A helical minibinder for a YcxB-like protein

The starting design was an 80-residue minibinder with two helices, set against a YcxB-like C-terminal domain-containing protein from Alteromonadales. Every structure and binding effect described here was computed, and none was measured.

Target sequence: MTISYQFTLDKAYLEECFDESLPHSPHQTPKYGFAGSFIGIGMGLIIFTDIGGVAPYIMVGLGILEFISFYYRRPWWLTRQMWSRASNSTVTITLNEDGIESKNPYTESLLEWDQIKEIIHTPKGMLFVNYKGQQTYLSKAFMPADSESYIEKQIAVYKVKITR

Starting binder: HHEESVKERIARSEAEMERDMRKIYAIEEKFNELLFKIYKANVKASKSKLEKIVYFLVYLRLKRWIRAIADWFAELLKPQ

A model of the two together, with the target as the first chain:
Amino acid sequence: MTISYQFTLDKAYLEECFDESLPHSPHQTPKYGFAGSFIGIGMGLIIFTDIGGVAPYIMVGLGILEFISFYYRRPWWLTRQMWSRASNSTVTITLNEDGIESKNPYTESLLEWDQIKEIIHTPKGMLFVNYKGQQTYLSKAFMPADSESYIEKQIAVYKVKITR
Amino acid sequence: HHEESVKERIARSEAEMERDMRKIYAIEEKFNELLFKIYKANVKASKSKLEKIVYFLVYLRLKRWIRAIADWFAELLKPQ
């Protein structure tokens, strides 16, 4: 049995992908403490010591840059995805006995069922985490009605953690 | 003929992606070498031990930034 469907990888889909995956990202680390430390130590060196030179100013600048980088992580991620040649292309998803096949005009990938460590149900979709920590997001809005039950059937023989 | 299996097509696509990723990280290595040379020059010109320590912390952070930029470009190559 094989389930296949398509969607357009447009900005709206990419926004949903980022927003739904953010709470579960393995790279979601708070940087405000580190950024604040660099700013604080650098300013302290400027104010309370005669260290001289540009080094403490660079330290403050790097702390500010860290803060800006974290604050703008969403538009940076979206920009990278929109620059991708796959953006605004039609993506074909095929659910079969081998796994989840993703196909666009430029690339193909396969997420095998035995490589899935965890499936996280988000409000709008499903997030598949493999044993390498990579995440694949599928929106429920485009899935055929039987897709979730099919996936659940295929993973039944594997040790897949389901997080709701 | 159109006899190539799905697994063979995916393996070729992954190999092509890995090859391009290696090019990105090779460029990162060149920037790390330059960054280290700049760090050494700054430490050699430094007038105090405290200034040298600050340059070392800056070096470590910039090296991390170079890696983050390389990772950013590498993610362009991965399928979604």

The binder's first helix rested on a target strand, at Glu108, Ser109 and Leu110. Its second helix ran across a largely hydrophobic target surface, including Phe34, Phe38, Ala55, Met59 and Leu62, and continued to the target's Trp76, Arg80 and Trp83. Each mutant was made by editing the current lead, meaning the best binder so far, and was compared with it.

1. The first mutant was Ile10→Val/Glu75→Gly. Ile10 had rested on target Glu108, Ser109 and Leu110, and Glu75 on target Arg80. The mutant was predicted to gain affinity and became the current lead. Val10 kept the same partners, while Gly75 only grazed Arg80. Binder Val6 and Arg9 reached target Glu101, and binder Ser13 hydrogen-bonded to the backbone of Glu108. The first helix may have settled better, but neither edit could be credited alone.

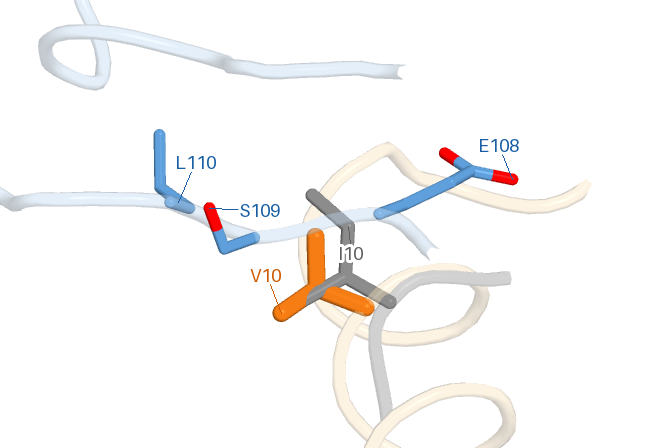
Ile10→Val beside target Glu108, Ser109 and Leu110, with the old side chain gray, the new one orange and target residues blue. These views use one predicted model apiece and draw its polar contacts as dashes; the description keeps to bonds found in a majority of the models.

2. Val6→Arg replaced a first-helix residue touching target Glu101 and Leu110. Predicted binding was essentially untouched, so the current lead stayed. The arginine formed salt bridges with target Asp98 and Glu101 but left Leu110, perhaps an even trade of nonpolar contact for charge pairing.

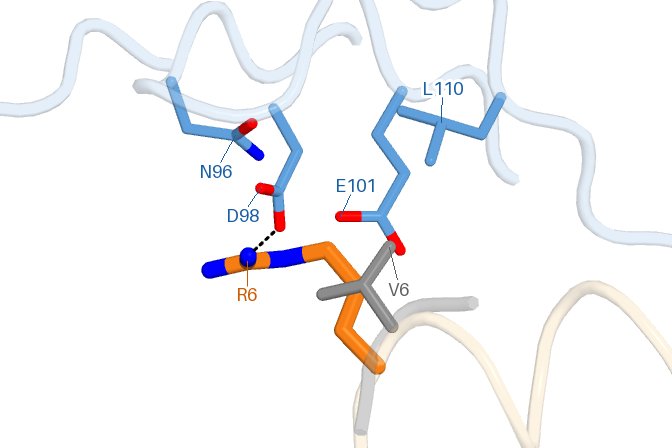
Val6→Arg with target Asp98, Glu101 and Leu110.

3. Glu51→Gln removed a second-helix charge lying against target Ile51. The computed effect on binding was neutral, and Glu51 was retained. Glutamine kept the contact and added a hydrogen bond to Ile51's backbone, which may merely have replaced a bond to water.

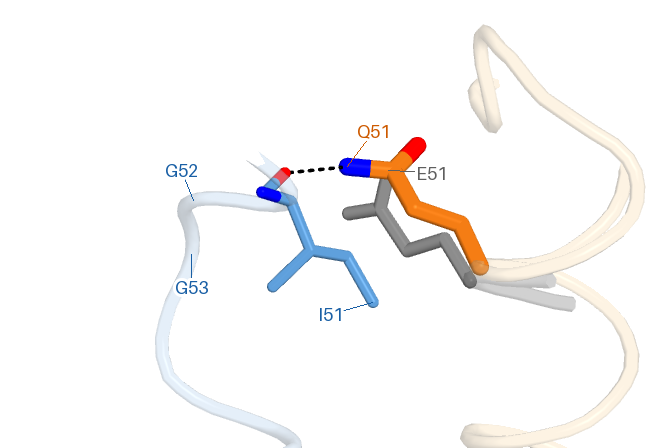
Glu51→Gln near target Ile51, Gly52 and Gly53.

4. Leu76→Glu put a charge late in the second helix, where leucine had met target Arg80 and Trp83. The prediction was no real change in affinity, and leucine stayed. Glutamate found no stable partner, but the backbone of binder Trp72 and Phe73 gained hydrogen bonds to Arg80, possibly compensating.

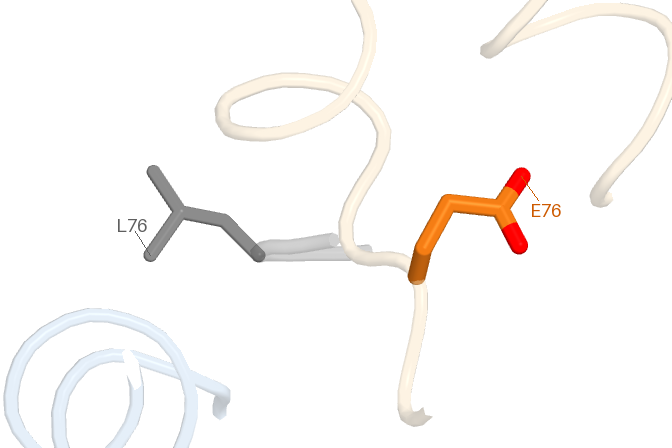
Leu76→Glu, with the old binder overlaid on the new pose and no target residue near enough to draw.

5. Arg61→Gly removed a second-helix side chain that had touched target Phe34, Phe38 and Leu62, paired with Glu66 and sat near the like-charged Lys31. In the prediction, this looked like an improvement, and it became the current lead. Glycine itself made little contact, but binder Val54, Val58 and Arg64 reached target Leu45, Ala55 and Phe34, respectively. Removing bulk probably let the surrounding helix fit better.

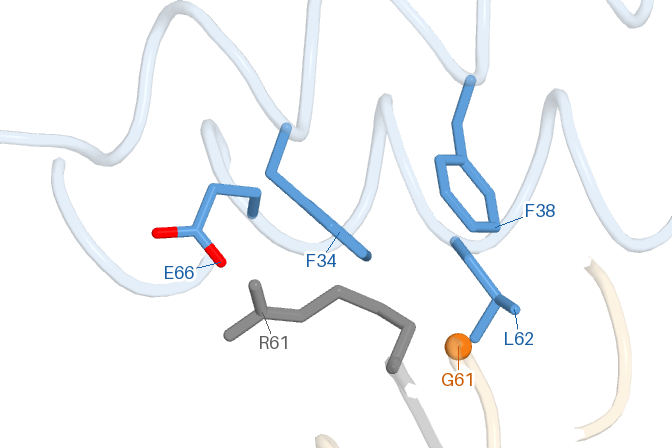
Arg61→Gly facing target Phe34, Phe38, Leu62 and Glu66.

6. Gly75→Tyr added a ring where glycine had scarcely reached target Arg80. The computed verdict was an impaired binder, so glycine remained. Tyrosine lay against Arg80, and binder Lys7 reached target Leu110. These added contacts did not explain the loss.

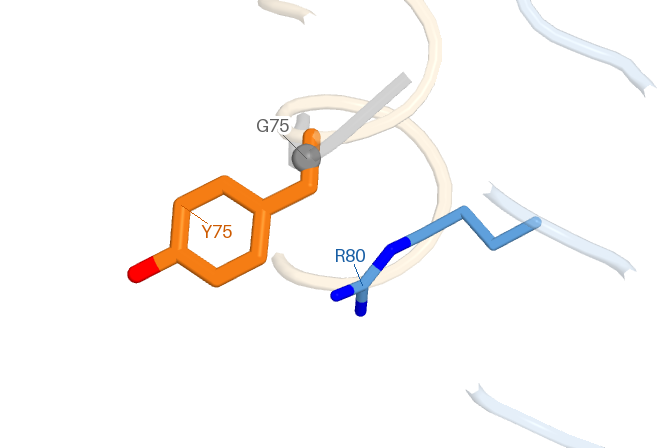
Gly75→Tyr beside target Arg80.

7. Trp65→Leu shrank a second-helix residue that had contacted the target's Leu62, Leu65 and Ser69. This mutant was expected to gain affinity and became the current lead. The new leucine kept both target leucines and gave up the serine, while the binder's own Leu62 reached target Ile58. A compact hydrophobic side chain seemed to fit this patch better than a broad ring.

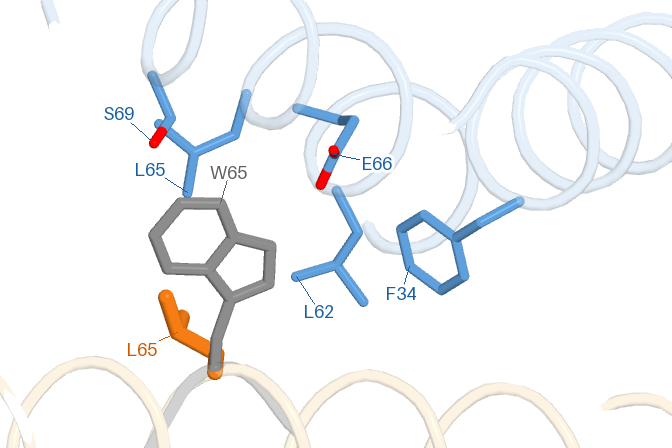
Trp65→Leu with target Leu62, Leu65, Glu66 and Ser69.

8. Gly61→Arg restored arginine where glycine had only brushed target Phe38 and Leu62. Modelled binding was severely compromised, and the edit was dropped. Arginine contacted both and paired with target Glu66, but binder Val58 lost target Ala55 and Met59, and binder Leu62 lost target Ile58. The salt bridge apparently could not repay the disturbed packing along the helix.

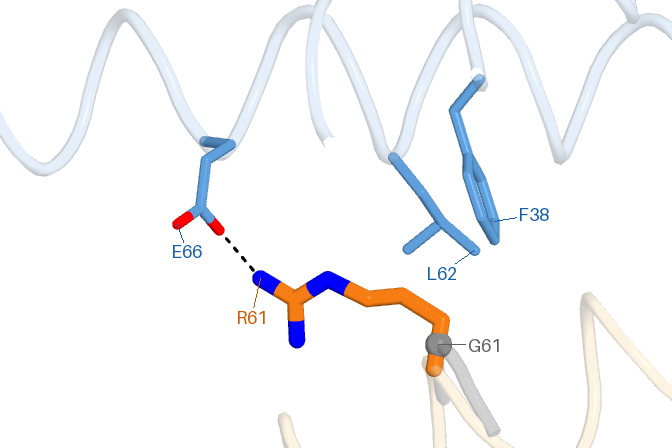
Gly61→Arg facing target Phe38, Leu62 and Glu66.

9. Val54→Leu enlarged a second-helix residue resting on target Leu45. Against the current lead, the predicted effect was neutral, and valine stayed. Leucine kept Leu45 and also reached target Ala55, Pro56 and Met59. The site seemed to have room for extra bulk without needing it.

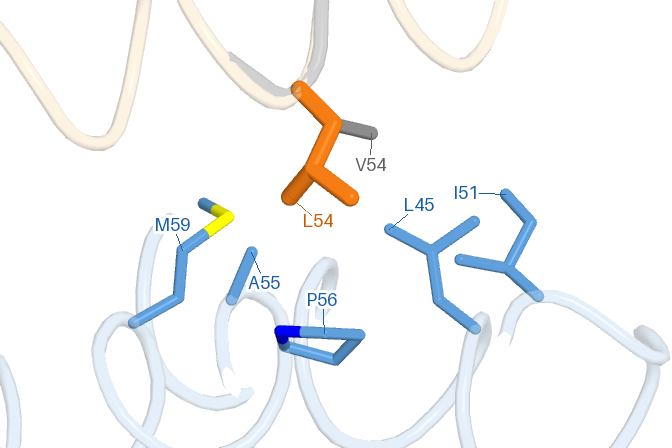
Val54→Leu among target Leu45, Ala55, Pro56 and Met59.

10. Tyr55→Phe took the hydroxyl off a second-helix ring touching target Ala55. The predicted outcome was about the same affinity, so tyrosine remained. Phenylalanine made the same contact, suggesting that the hydroxyl contributed little.

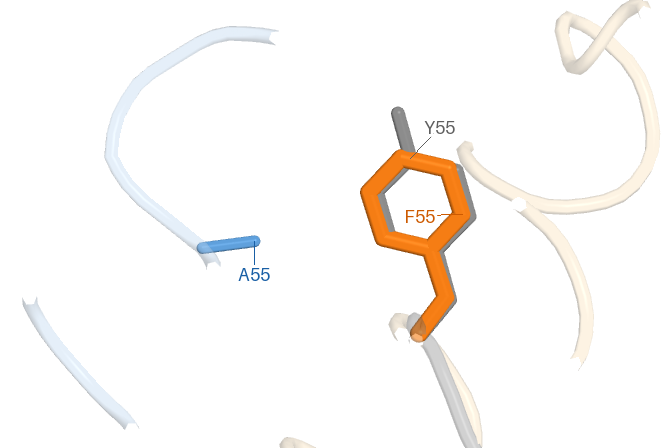
Tyr55→Phe beside target Ala55.

11. Gly61→Phe placed an aromatic ring where glycine had made only glancing contact with target Phe38 and Leu62. As modelled, this looked like a large step backward, and glycine stayed. The ring met both, plus target Phe34, but binder Val58 again lost target Ala55 and Met59. Since a hydrophobic residue fared like a charged one, size was the likely problem.

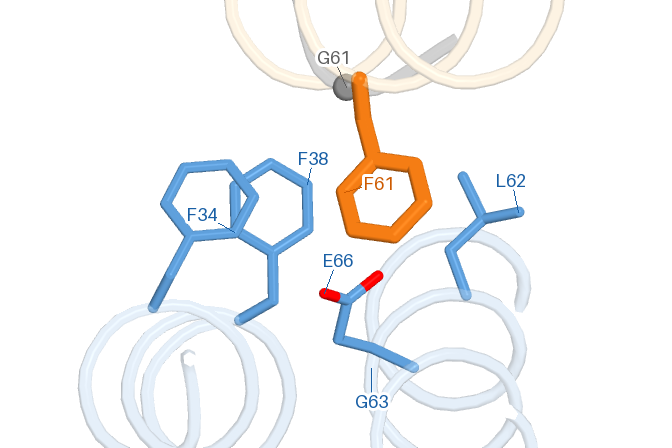
Gly61→Phe facing target Phe34, Phe38 and Leu62.

12. Gly61→Arg/Arg64→His changed neighbouring helical turns. Gly61 had skimmed target Phe38 and Leu62, while Arg64 had touched target Phe34 and paired with Glu66, near Lys31. The computed verdict was a greatly impaired binder, and neither edit was kept. Arg61 took over the Phe34 and Glu66 contacts, His64 hardly reached the target, and binder Leu57 and Val58 lost target Met59. Arg61 alone had already been very costly, so histidine's share was unclear.

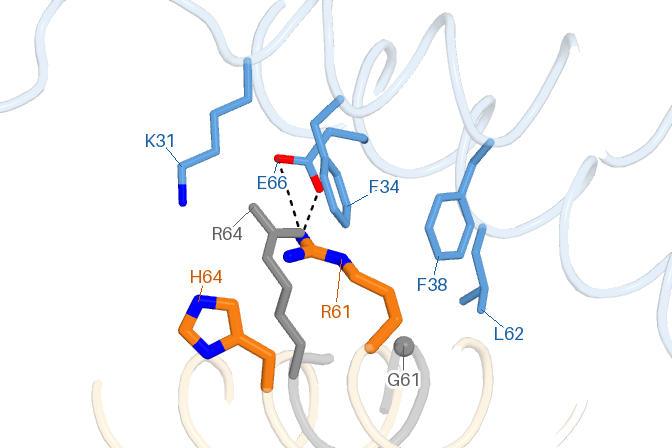
Gly61→Arg/Arg64→His with target Lys31, Phe34, Phe38, Leu62 and Glu66.

13. Lys7→Glu/Leu65→Lys altered both helices. Lys7 had lightly touched target Asp98, Leu110 and Glu112, and binder Leu65 had rested on the target's Leu62 and Leu65. The mutant was predicted to lose affinity and was set aside. Glu7 sat near the like-charged Asp98, and Lys65 lost target Leu62. Repulsion, a charge on a hydrophobic patch, or both could have been responsible.

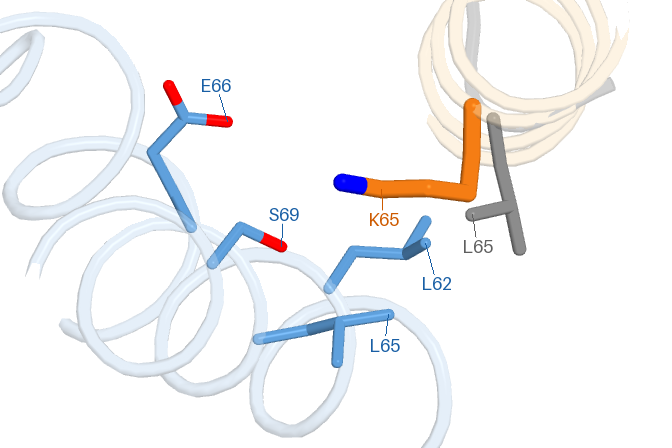
Leu65→Lys with target Leu62, Leu65, Glu66 and Ser69.

14. Gly75→Tyr/Lys78→Val changed the glycine bordering target Arg80 and a loop lysine that had just reached target Gln134. Predicted binding was compromised, and the current lead stood. Tyr75 again lay on Arg80, Val78 had no lasting contact, and binder Trp72 and Leu76 lost hydrogen bonds to target Trp76 and Ser84, respectively. Tyrosine could have accounted for the loss, given its result alone.

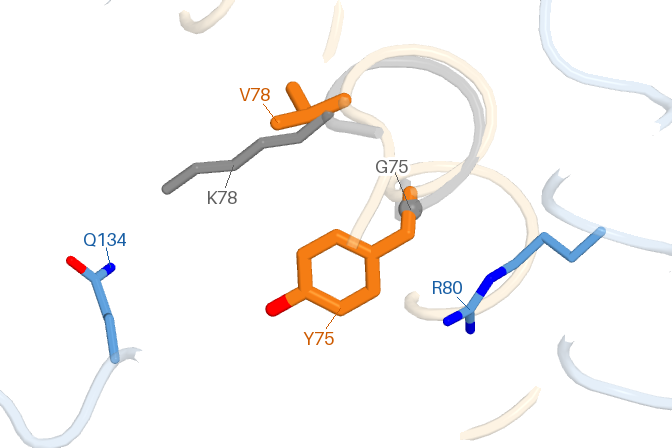
Gly75→Tyr/Lys78→Val with target Arg80 and Gln134.

15. Leu62→Val shortened a second-helix residue lying against the target's Ile58 and Leu62. The computed effect was neutral, and leucine was retained. Valine nearly lost both partners, but binder Leu57 reached target Ile41, perhaps making up the difference.

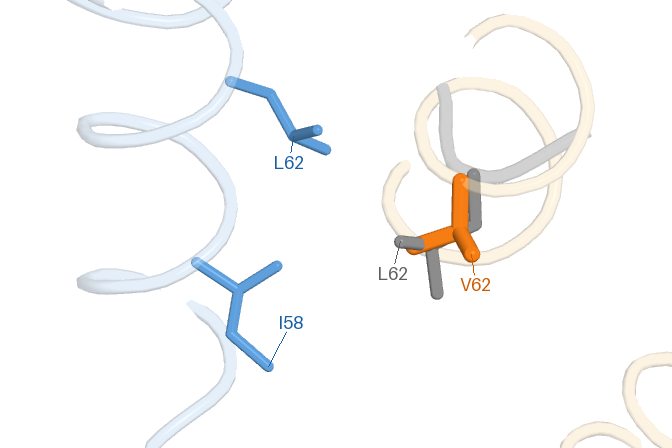
Leu62→Val beside target Ile58 and Leu62.

The best design overall was mutant 7, carrying Ile10→Val/Arg61→Gly/Trp65→Leu/Glu75→Gly. It was predicted to bind far better than the start, and its interface was modelled with confidence.

Final binder: HHEESVKERVARSEAEMERDMRKIYAIEEKFNELLFKIYKANVKASKSKLEKIVYFLVYLGLKRLIRAIADWFAGLLKPQ

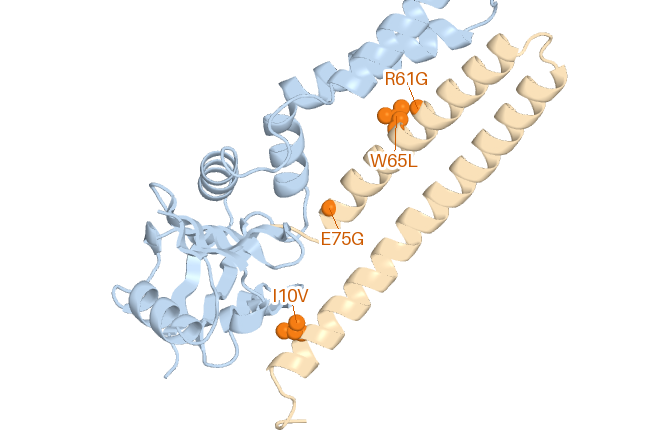
The final complex, with the target pale blue, the binder pale orange and side chains that differ from the start as orange spheres.

So what did this target want? Above all, the predictions favored a close-fitting hydrophobic face on the second helix. Binder Leu50, Val54, Tyr55, Leu57, Val58 and Leu62 formed much of it, with glycine preferred at 61 and leucine over tryptophan at 65. Modest nonpolar substitutions at 54, 55 and 62 made little difference. Binder Arg64 supplied a salt bridge to target Glu66 while position 61 stayed small.

In the favored design, the first helix met the target strand through small hydrophobic Val6 and Val10, positively charged Arg9 and hydrogen-bonding Ser13. At the other end of the chain, aromatic Trp72 and nonpolar Leu76 covered target Arg80 and Trp83, although binder position 76 also tolerated glutamate.

The predictions argued most strongly against bulk at binder position 61, whether charged or aromatic. They also disfavored tyrosine at 75 and the combination of Glu7 with Lys65. An extra contact or salt bridge did not by itself improve predicted binding, and the fit of the neighbouring helical turns often seemed to matter more.